# Computational Redesign of a Minibinder Against a Bacillaceae Transcriptional Regulator

The target is a transcriptional regulator from Bacillaceae, a protein of the class that controls gene expression; the sequence shown may be one domain of it. The binder is a 94-residue minibinder. Each candidate carries one or more substitutions and is compared with the best design so far. All structures and binding outcomes here are computed, not measured, and may be mistaken.

Target sequence: MNILICSLLKGYIIRRKLRERIIMLKSKIKIRLAELDMKQQDLAEELGVTKQSLNAWVNGRSIPTLEMAFKIAVKLDCTVDDLFTYTED

Starting design: SKRKKELKKLAKEVAKLMQNAFKVLDAVQAGDDKVGYDDLDWDGVKKAVKRADKLLGLKPELKIDDDDLEDSIMSALDAAAQMLITLSQAIANN

The two are predicted to dock like this:
């Protein structure tokens, strides 16, 4: 088997395994948006982020950078603790 | 043979698609704020799937959802991995 193909298949296996990770940090951004009657797309535009990036953070698929988490909190007039909860499982 | 050359060409295209998909997936998982659907060559992925069907009779499932970029990327990677495994076997047998 080609060395490149083997490397790519190993990279695929690692990434598929990482996708099955449970993210312990839970987003409450959707709740805060509802409290402010703000649309998620409007938040993405105000932050200068893509719709896809914000959706991933809101749905807990990924975690924003620390700096971005604070920017979101500022935009939503709250604290980072208001937007994210760490849970241990 | 001509068939072996076509299989190798497709394997190279799929490899390029996988490498790009890795970069975008890694960015999504790192919390990148600028990832979007146009960071991947979805037309290239669809063309590679059609080519794999023509050359190998392989019909990998491809689910693309604009609202779920990570799932769409994983679907493309699942298809690409299936294509590379089958292509590798076909190249070795010809």
């Amino acid at each position: 088997m080609n060395i490149l193909i083997c490397s790519l298949l190993k990279g695929y296996i690692i990434r598929r395994k990482l996708r099955e990770r449970i993210i312990m940090l839970k987003s409450k951004i959707k709740i805060r948006l509802a409290e402010l009657d703000m649309k998620q797309q409007d938040l993405a535009e105000e932050l200068g982020v893509t719709k896809q990036s914000l959706n991933a953070w809101v749905n807990g698929r990924s975690i924003p950078t620390l700096e971005m988490a604070f920017k979101i909190a500022v935009k939503l007039d709250c604290t980072v603790d208001d937007l994210f909860t760490y849970t241990e499982d | 043979s001509k068939r072996k050359k076509e299989l190798k060409k497709l394997a190279k295209e799929v490899a390029k698609l996988m490498q790009n998909a890795f970069k975008v997936l890694d960015a999504v998982q790192a919390g990148d704020d600028k990832v979007g659907y146009d960071d991947l060559d979805w037309d290239g992925v669809k063309k590679a799937v059609k080519r794999a069907d023509k050359l190998l009779g392989l019909k990998p499932e491809l689910k693309i959802d604009d609202d779920d970029l990570e799932d769409s990327i994983m679907s493309a990677l699942d298809a690409a991995a299936q294509m590379l495994i089958t292509l590798s076997q076909a190249i070795a047998n010809n």

The site on the target has two parts. One is a helix with a greasy face (Leu4, Ile5, Leu8, Leu9, Tyr12) that runs into a basic stretch (Arg15, Arg16, Arg19). The other is formed by the helix around Gln52, Ser53, Asn55, Ala56 and Trp57, with the neighbouring loop residues Gly48, Val49 and Thr50, and Arg61 nearby.

In the starting design, binder helices 1 and 3 cover the first part. Phe22 lies against target Leu8, Gly11, Tyr12 and Arg15, while binder Asp26, Glu70, Asp71 and Asp78 form salt bridges with the target's arginines. Binder loops reach the second part, where Asp33 meets target Val49, Trp57 and Met68 and pairs backbone to backbone with Thr50.

## 1. Phenylalanine 22 to proline, glutamine 29 to glutamate, glycine 31 to aspartate

This triple substitution is likely a large setback. Binder Phe22, in the middle of helix 1, touches four target residues; Pro22 keeps only a marginal contact with Arg15. Glu29 gains a salt bridge with target Arg15, and Asp31, in the loop, a hydrogen bond to Thr50. The whole pose shifts, and Asp33 leaves Val49. Proline is smaller than phenylalanine and fits poorly inside a helix, which may contribute, but the three changes are not separated. The starting design remains the best design so far.

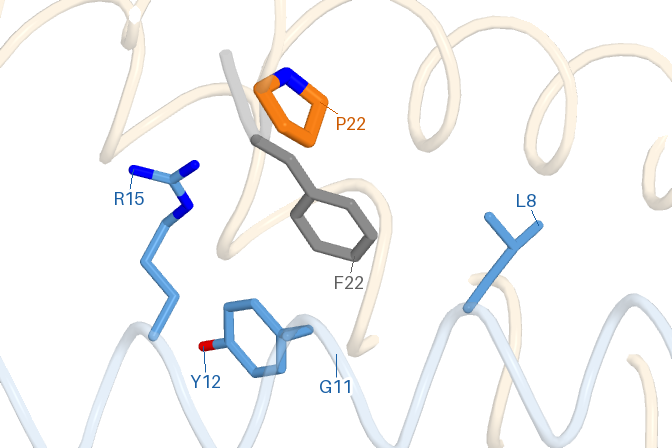
Phenylalanine 22 to proline, with the old side chain in gray, the new one in orange and target Leu8, Gly11, Tyr12 and Arg15 in blue. These views use one predicted model apiece and draw its polar contacts as dashes; the description keeps to bonds found in a majority of the models.

## 2. Glycine 31 to alanine

Should glycine 31 become alanine, recognition of the target is predicted to deteriorate. Gly31 sits in the loop after helix 1, with only slight contacts to the target, and Ala31 does no more than graze Gln52. The losses lie elsewhere: the pose shifts, and binder Val28, Asp32 and Asp33 give up contacts with Ser62, Ser53 and Val49. Glycine is the most flexible residue, so even one added methyl group may disturb this loop. The substitution is not carried forward.

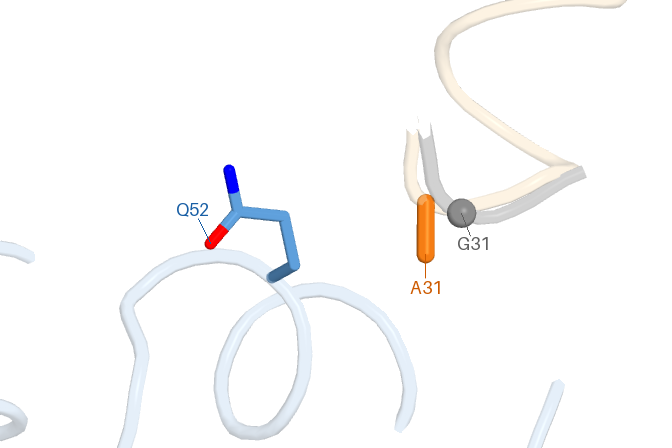
Glycine 31 to alanine, shown near target Gln52 with the old binder laid onto the new pose.

## 3. Phenylalanine 22 to valine, aspartate 67 to tyrosine, leucine 84 to phenylalanine

The triple variant's affinity probably sinks far below the best design so far. Before the change, Phe22 fills the contact with target Leu8, Gly11, Tyr12 and Arg15, Asp67 in the loop before helix 3 makes a backbone hydrogen bond to Asn55, and Leu84 in helix 3 rests on Ile5 and Leu8. The model of the variant is too uncertain to show what replaces these contacts. Valine is smaller than phenylalanine and may leave space unfilled at position 22, but the result cannot be assigned to one change. The starting design stays in place.

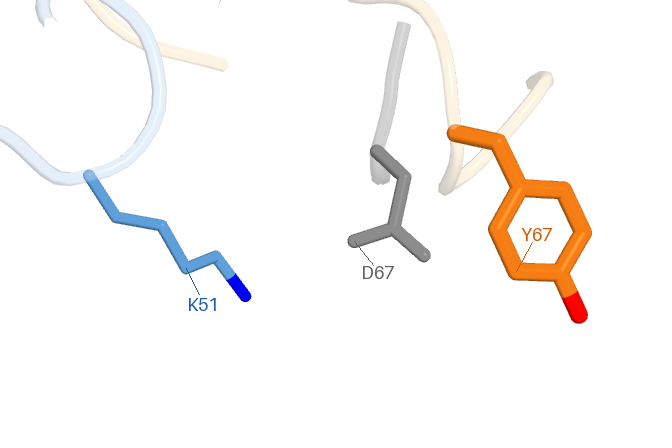
Aspartate 67 to tyrosine, shown near target Lys51 with the variant laid onto the earlier design's pose.

## 4. Tyrosine 37 to arginine

Tyrosine 37 to arginine, applied to this binder, is predicted to yield a looser binder of the target. Tyr37, in a binder loop, lies against target Gln52; Arg37 makes no lasting contact. Binder Val28, Asp32 and Asp33 also lose their contacts with Ser62, Ser53 and Val49. Arginine replaces an aromatic ring with a long, charged chain, which appears unable to take over the tyrosine's place beside Gln52. The substitution is dropped.

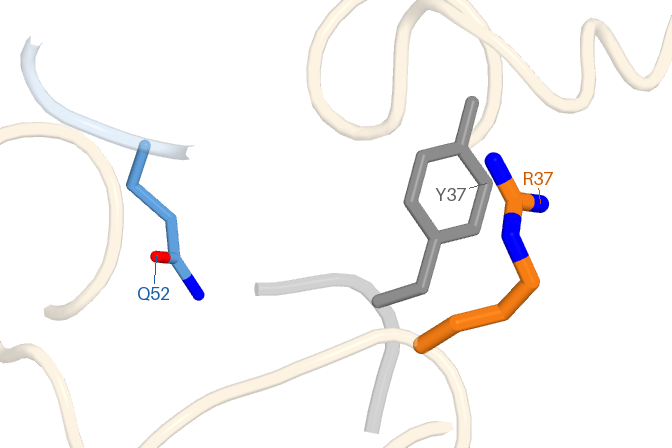
Tyrosine 37 to arginine, with target Gln52.

## 5. Tyrosine 37 to phenylalanine, aspartate 66 to tyrosine, aspartate 68 to alanine

Entry — this triple substitution, binder against the target: a predicted regression from the best design so far. Phe37 loses the contact with target Gln52, and position 66 has no stable partner before or after. Asp68, in the loop before helix 3, gives up its salt bridge with Arg61, since alanine carries no charge; Ala68 only brushes Asn55. Asp33 also loses its backbone pairing with Thr50. The missing salt bridge is a plausible part of the cause, though the changes were made together. None is kept.

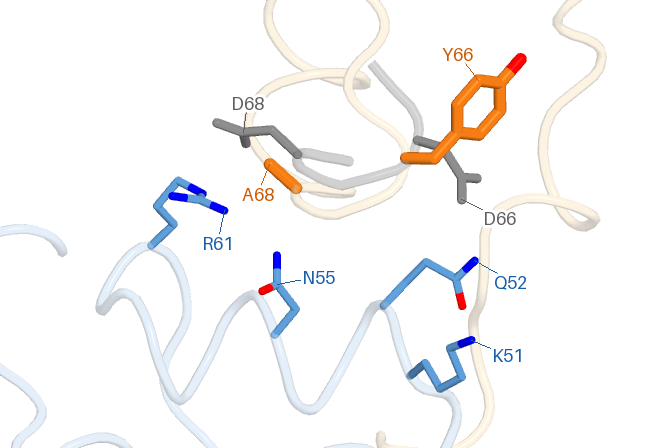
Aspartate 68 to alanine and aspartate 66 to tyrosine, with target Lys51, Gln52, Asn55 and Arg61.

## 6. Aspartate 32 to serine, aspartate 33 to asparagine, lysine 34 to alanine

For this binder, the triple substitution is predicted to hinder binding. All three residues lie in the loop facing the target's second patch. Ser32 loses the backbone hydrogen bond to Ser53, and Asn33 touches Thr50 but no longer Val49, Trp57 or Met68. Ala34 cannot replace the hydrogen bond from the lysine side chain to the backbone of Gly48, having no polar group to offer. That loss may matter, but so may the others. The starting design is still the best design so far.

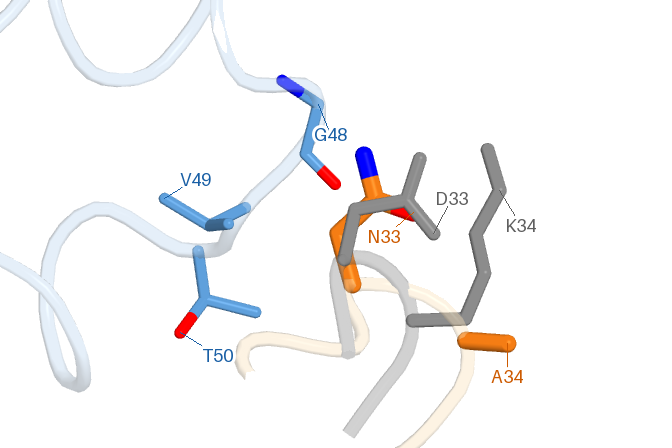
Aspartate 33 to asparagine and lysine 34 to alanine, shown near target Gly48, Val49 and Thr50 with the old binder laid onto the new pose.

## 7. Alanine 15 to glycine, valine 28 to phenylalanine, aspartate 67 to leucine

This triple substitution is likely an improvement. Position 15, in helix 1, stays at the margin of the interface. At the end of the same helix, Val28 offers only a backbone hydrogen bond to target Ser62, whereas Phe28 covers Gln52, Ser53 and Ala56. Leu67 keeps the backbone hydrogen bond to Asn55 and adds contact with Lys51. Binder Glu70 gains a salt bridge with Arg21, while some contacts with Tyr12, Ser53 and Met68 are lost. The larger nonpolar side chains at 28 and 67 probably bury more surface, but their shares are not separated. All three changes are carried forward.

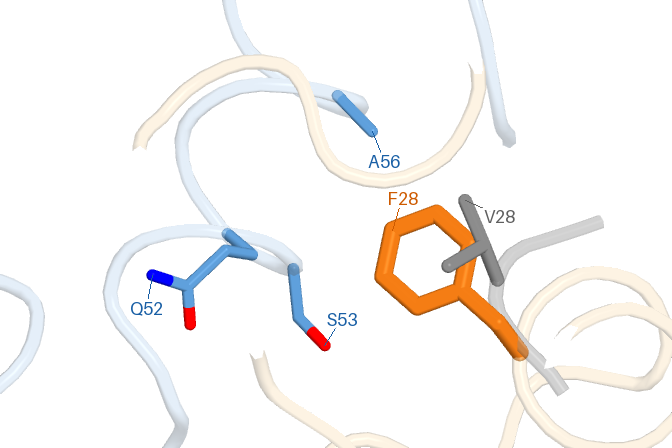
Valine 28 to phenylalanine, with target Gln52, Ser53 and Ala56.

## 8. Phenylalanine 22 to glutamine, phenylalanine 28 to histidine, aspartate 78 to phenylalanine

Should these three changes be made together, recognition of the target is predicted to deteriorate sharply. They replace two aromatic contacts in helix 1 and, in helix 3, Asp78, which hydrogen-bonds to target Tyr12 and forms a salt bridge with Arg16. The variant's pose is too uncertain for its new contacts to be read. Phenylalanine at 78 cannot supply the negative charge facing Arg16, a likely but unproven part of the loss. The design from candidate 7 is retained.

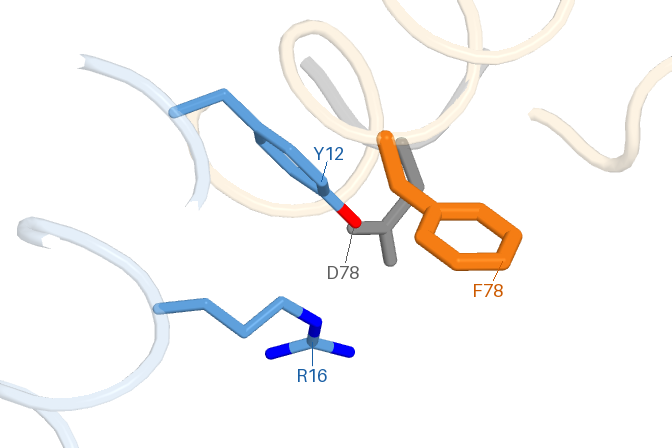
Aspartate 78 to phenylalanine, shown near target Tyr12 and Arg16 with the variant laid onto the earlier design's pose.

## 9. Phenylalanine 28 to leucine, aspartate 71 to glutamate, aspartate 78 to serine

The triple variant's affinity probably sinks far below the best design so far. Phe28 covers target Gln52, Ser53 and Ala56; Asp71, in helix 3, bridges Arg19 and Arg61; Asp78 engages Tyr12 and Arg16. Again the modelled pose is unreliable, so the fate of these contacts is unknown. Serine removes the charge at 78, which may weaken the hold on Arg16, but the three effects cannot be told apart. Nothing is carried forward.

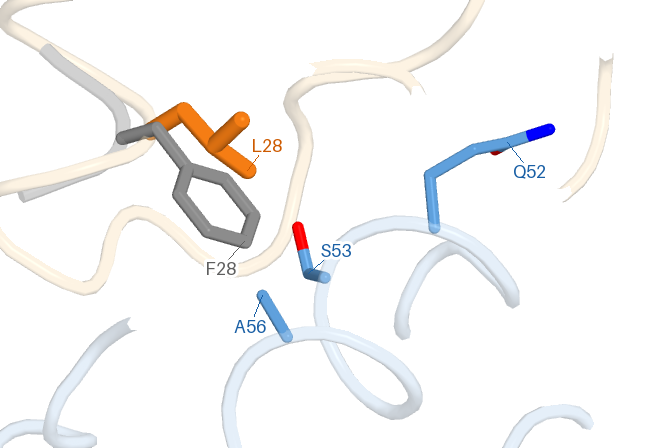
Phenylalanine 28 to leucine, with target Gln52, Ser53 and Ala56.

## 10. Aspartate 33 to threonine

Aspartate 33 to threonine, applied to this binder, is predicted to yield a tighter binder of the target. Thr33 keeps what Asp33 had in the loop: contact with target Val49 and Trp57, and the backbone pairing with Thr50. It adds backbone hydrogen bonds to Thr50 and Ser53. Threonine is uncharged and carries a methyl group, which may suit the neighbourhood of Val49 and Trp57 better than a carboxylate does. The substitution joins the best design so far.

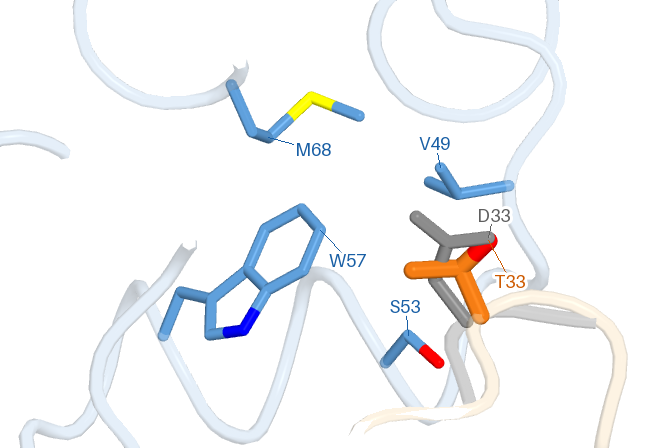
Aspartate 33 to threonine, with target Val49, Ser53, Trp57 and Met68.

## 11. Phenylalanine 28 to tyrosine

Entry — phenylalanine 28 to tyrosine, binder against the target: a large predicted regression from the best design so far. The two side chains differ by a single hydroxyl group, yet Tyr28 retains only faint contact with Gln52, Ser53 and Ala56, where Phe28 sits firmly. The added polar group probably does not suit this close contact. Phe28 is kept.

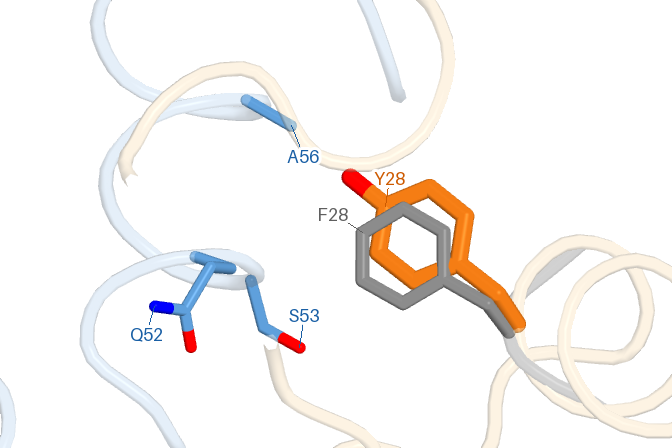
Phenylalanine 28 to tyrosine, with target Gln52, Ser53 and Ala56.

## 12. Phenylalanine 28 to leucine

For this binder, phenylalanine 28 to leucine is predicted to hinder binding strongly. Leu28 still touches target Ala56 and gains a backbone hydrogen bond to Ser62, but loses Gln52 and Ser53. Nearby, Thr33 gives up its backbone hydrogen bonds to Thr50 and Ser53, and Glu70 its salt bridge with Arg21. Leucine is nonpolar too, but smaller and without an aromatic ring, so it probably covers too little of this surface. Phe28 stays.

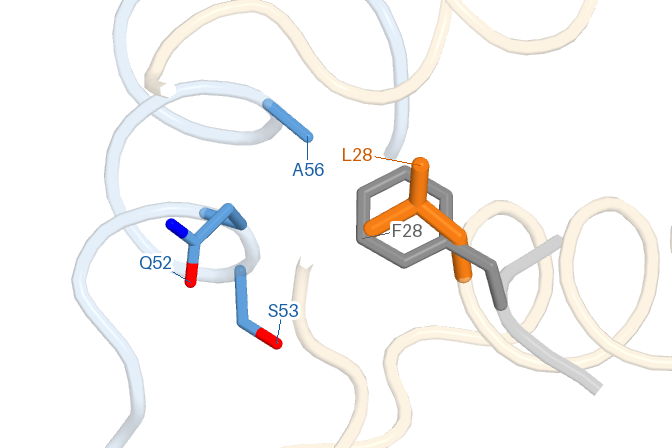
Phenylalanine 28 to leucine, with target Gln52, Ser53 and Ala56.

## 13. Leucine 67 to glutamate

Leucine 67 to glutamate is likely a setback. On paper the exchange looks favorable: Glu67 forms a salt bridge with target Lys51 and keeps the backbone hydrogen bond to Asn55. The contacts therefore do not explain the decline. One possibility is that leucine's nonpolar contact with Lys51 is worth more here than an exposed charge pair. Leu67 remains.

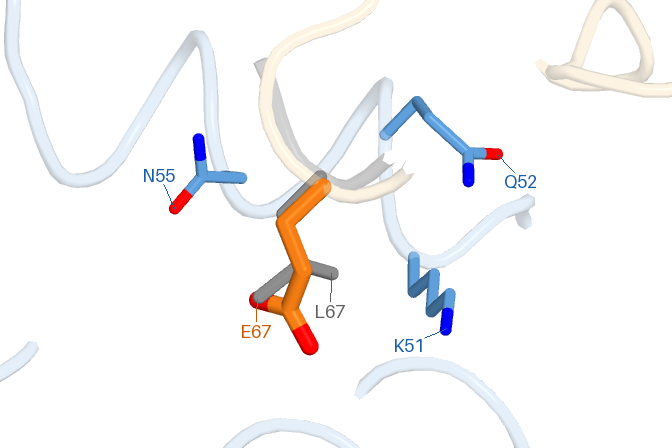
Leucine 67 to glutamate, with target Lys51, Gln52 and Asn55.

## 14. Methionine 74 to glutamine

Should methionine 74 become glutamine, recognition of the target is predicted to continue essentially unaltered. Met74, in helix 3, lies against target Tyr12, Arg16 and Arg19. Gln74 keeps Arg19 and adds a side-chain hydrogen bond to the backbone of Arg15. In the model, binder Asp66 and Asp68 lose their salt bridges with Lys51 and Arg61. The new polar contact may offset the lost ones. With no gain, methionine is retained.

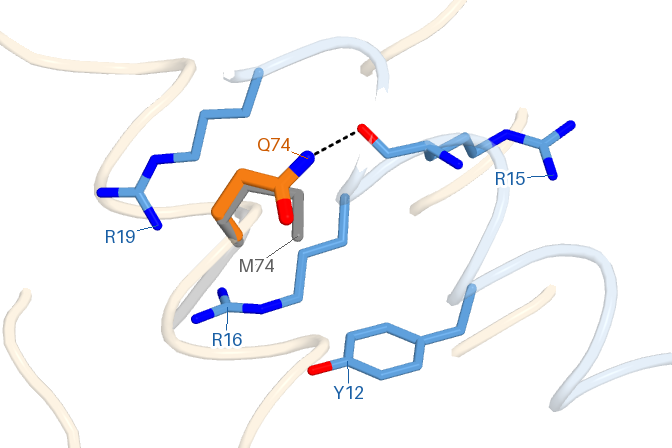
Methionine 74 to glutamine, with target Tyr12, Arg15, Arg16 and Arg19.

## 15. Isoleucine 85 to tyrosine

The isoleucine 85 to tyrosine variant's affinity probably stays level with the best design so far. Ile85, towards the end of helix 3, touches target Leu9, and Tyr85 loses that contact. Binder Ser88 meanwhile settles against Ile5. The Leu9 contact appears to contribute little, or its loss is balanced elsewhere. Isoleucine stays.

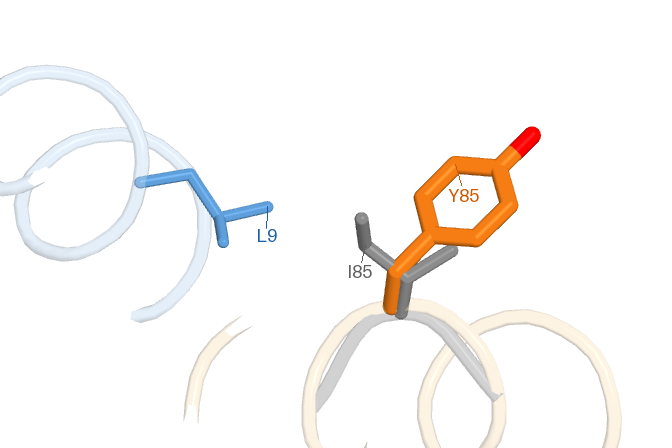
Isoleucine 85 to tyrosine, with target Leu9.

## 16. Phenylalanine 22 to tyrosine

Phenylalanine 22 to tyrosine, applied to this binder, is predicted to yield a binder equivalent to the best design so far. Tyr22 retains all four contacts, with target Leu8, Gly11, Tyr12 and Arg15, and its side chain adds hydrogen bonds to the backbone of Leu8 and Tyr12. The aromatic ring is preserved, which probably explains why nothing is lost; the extra hydrogen bonds bring no predicted gain. Phenylalanine is kept.

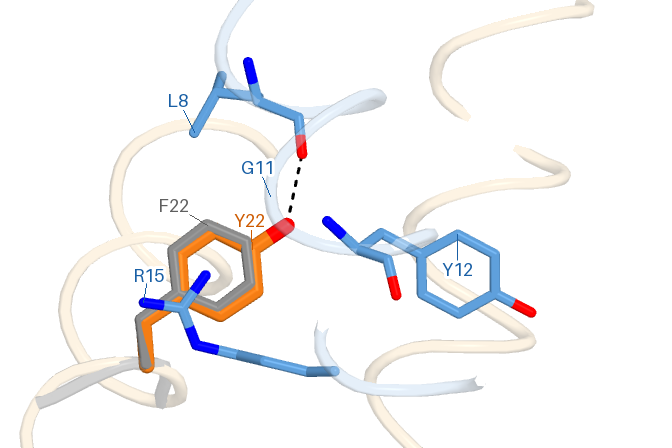
Phenylalanine 22 to tyrosine, with target Leu8, Gly11, Tyr12 and Arg15.

## 17. Leucine 25 to alanine, tyrosine 37 to phenylalanine, serine 88 to histidine

Entry — this triple substitution, binder against the target: a predicted regression from the best design so far. Ala25, in helix 1, is too short to keep leucine's contact with target Arg15. Phe37 gains a backbone hydrogen bond to Gln52, and His88, near the end of helix 3, rests on Ile5. Two positions thus gain contact and one loses it, which hints at Leu25, though the combination leaves this open. None of the three is adopted.

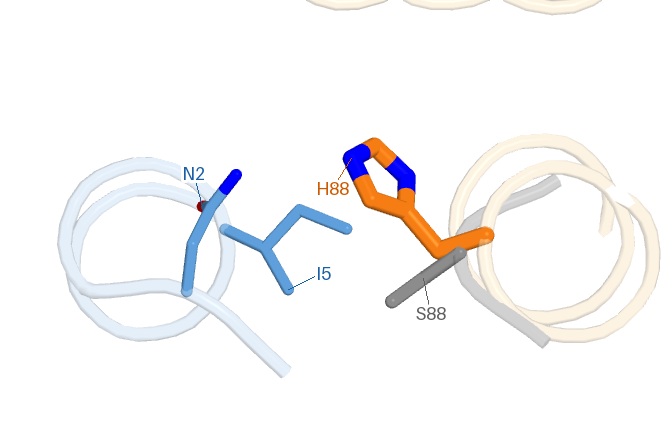
Serine 88 to histidine, with target Asn2 and Ile5.

## The final design

The overall best is the design from candidate 10. It differs from the starting design by four substitutions: alanine 15 to glycine, valine 28 to phenylalanine, aspartate 33 to threonine and aspartate 67 to leucine. It is predicted to bind far better than the starting design.

Final design: SKRKKELKKLAKEVGKLMQNAFKVLDAFQAGDTKVGYDDLDWDGVKKAVKRADKLLGLKPELKIDDLDLEDSIMSALDAAAQMLITLSQAIANN

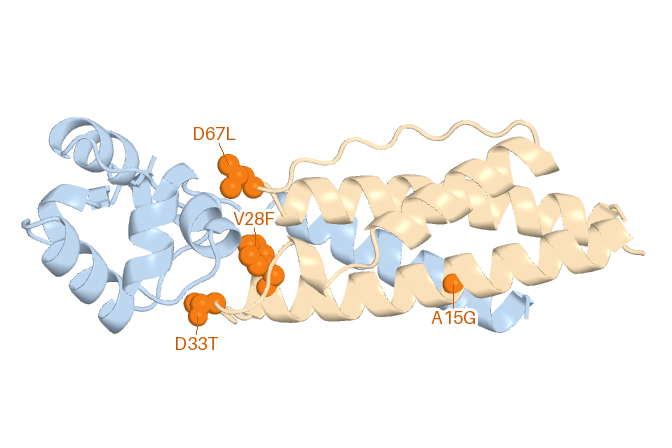
The whole final complex, with the target in pale blue, the binder in pale orange and the side chains that differ from the starting design as orange spheres.

## What this target wants from a binder

The predictions favor an aromatic side chain at binder position 22, against target Leu8, Gly11, Tyr12 and Arg15. Phenylalanine and tyrosine are level there, while proline, valine and glutamine each appear only in combinations that fare far worse.

Position 28 is the most sharply defined. Phenylalanine is favored against target Gln52, Ser53 and Ala56, and both tyrosine and leucine, tested alone, are predicted to cost a great deal. A nonpolar aromatic group is needed, not merely a greasy or a ring-bearing one.

In the loop, threonine is favored over aspartate at 33, beside target Val49, Thr50 and Trp57, and leucine over glutamate at 67, beside Lys51. Gly31 and Tyr37 are best left alone: alanine at 31 and arginine at 37 each weaken predicted binding.

The target's arginines call for acidic partners. Binder Asp26, Asp68, Glu70, Asp71 and Asp78 supply them, and combinations that alter 68, 71 or 78 all fare worse, though no single change isolates any of these residues. Lys34 and Leu25 carry the same caution. Positions 74 and 85 look tolerant, since glutamine and tyrosine there leave the prediction unchanged.

What to avoid is trimming or adding polarity at Phe28, disturbing the loop that follows it, and assuming that a new salt bridge or hydrogen bond must help. Glutamate 67 gains the former and tyrosine 22 the latter, and neither is predicted to improve binding.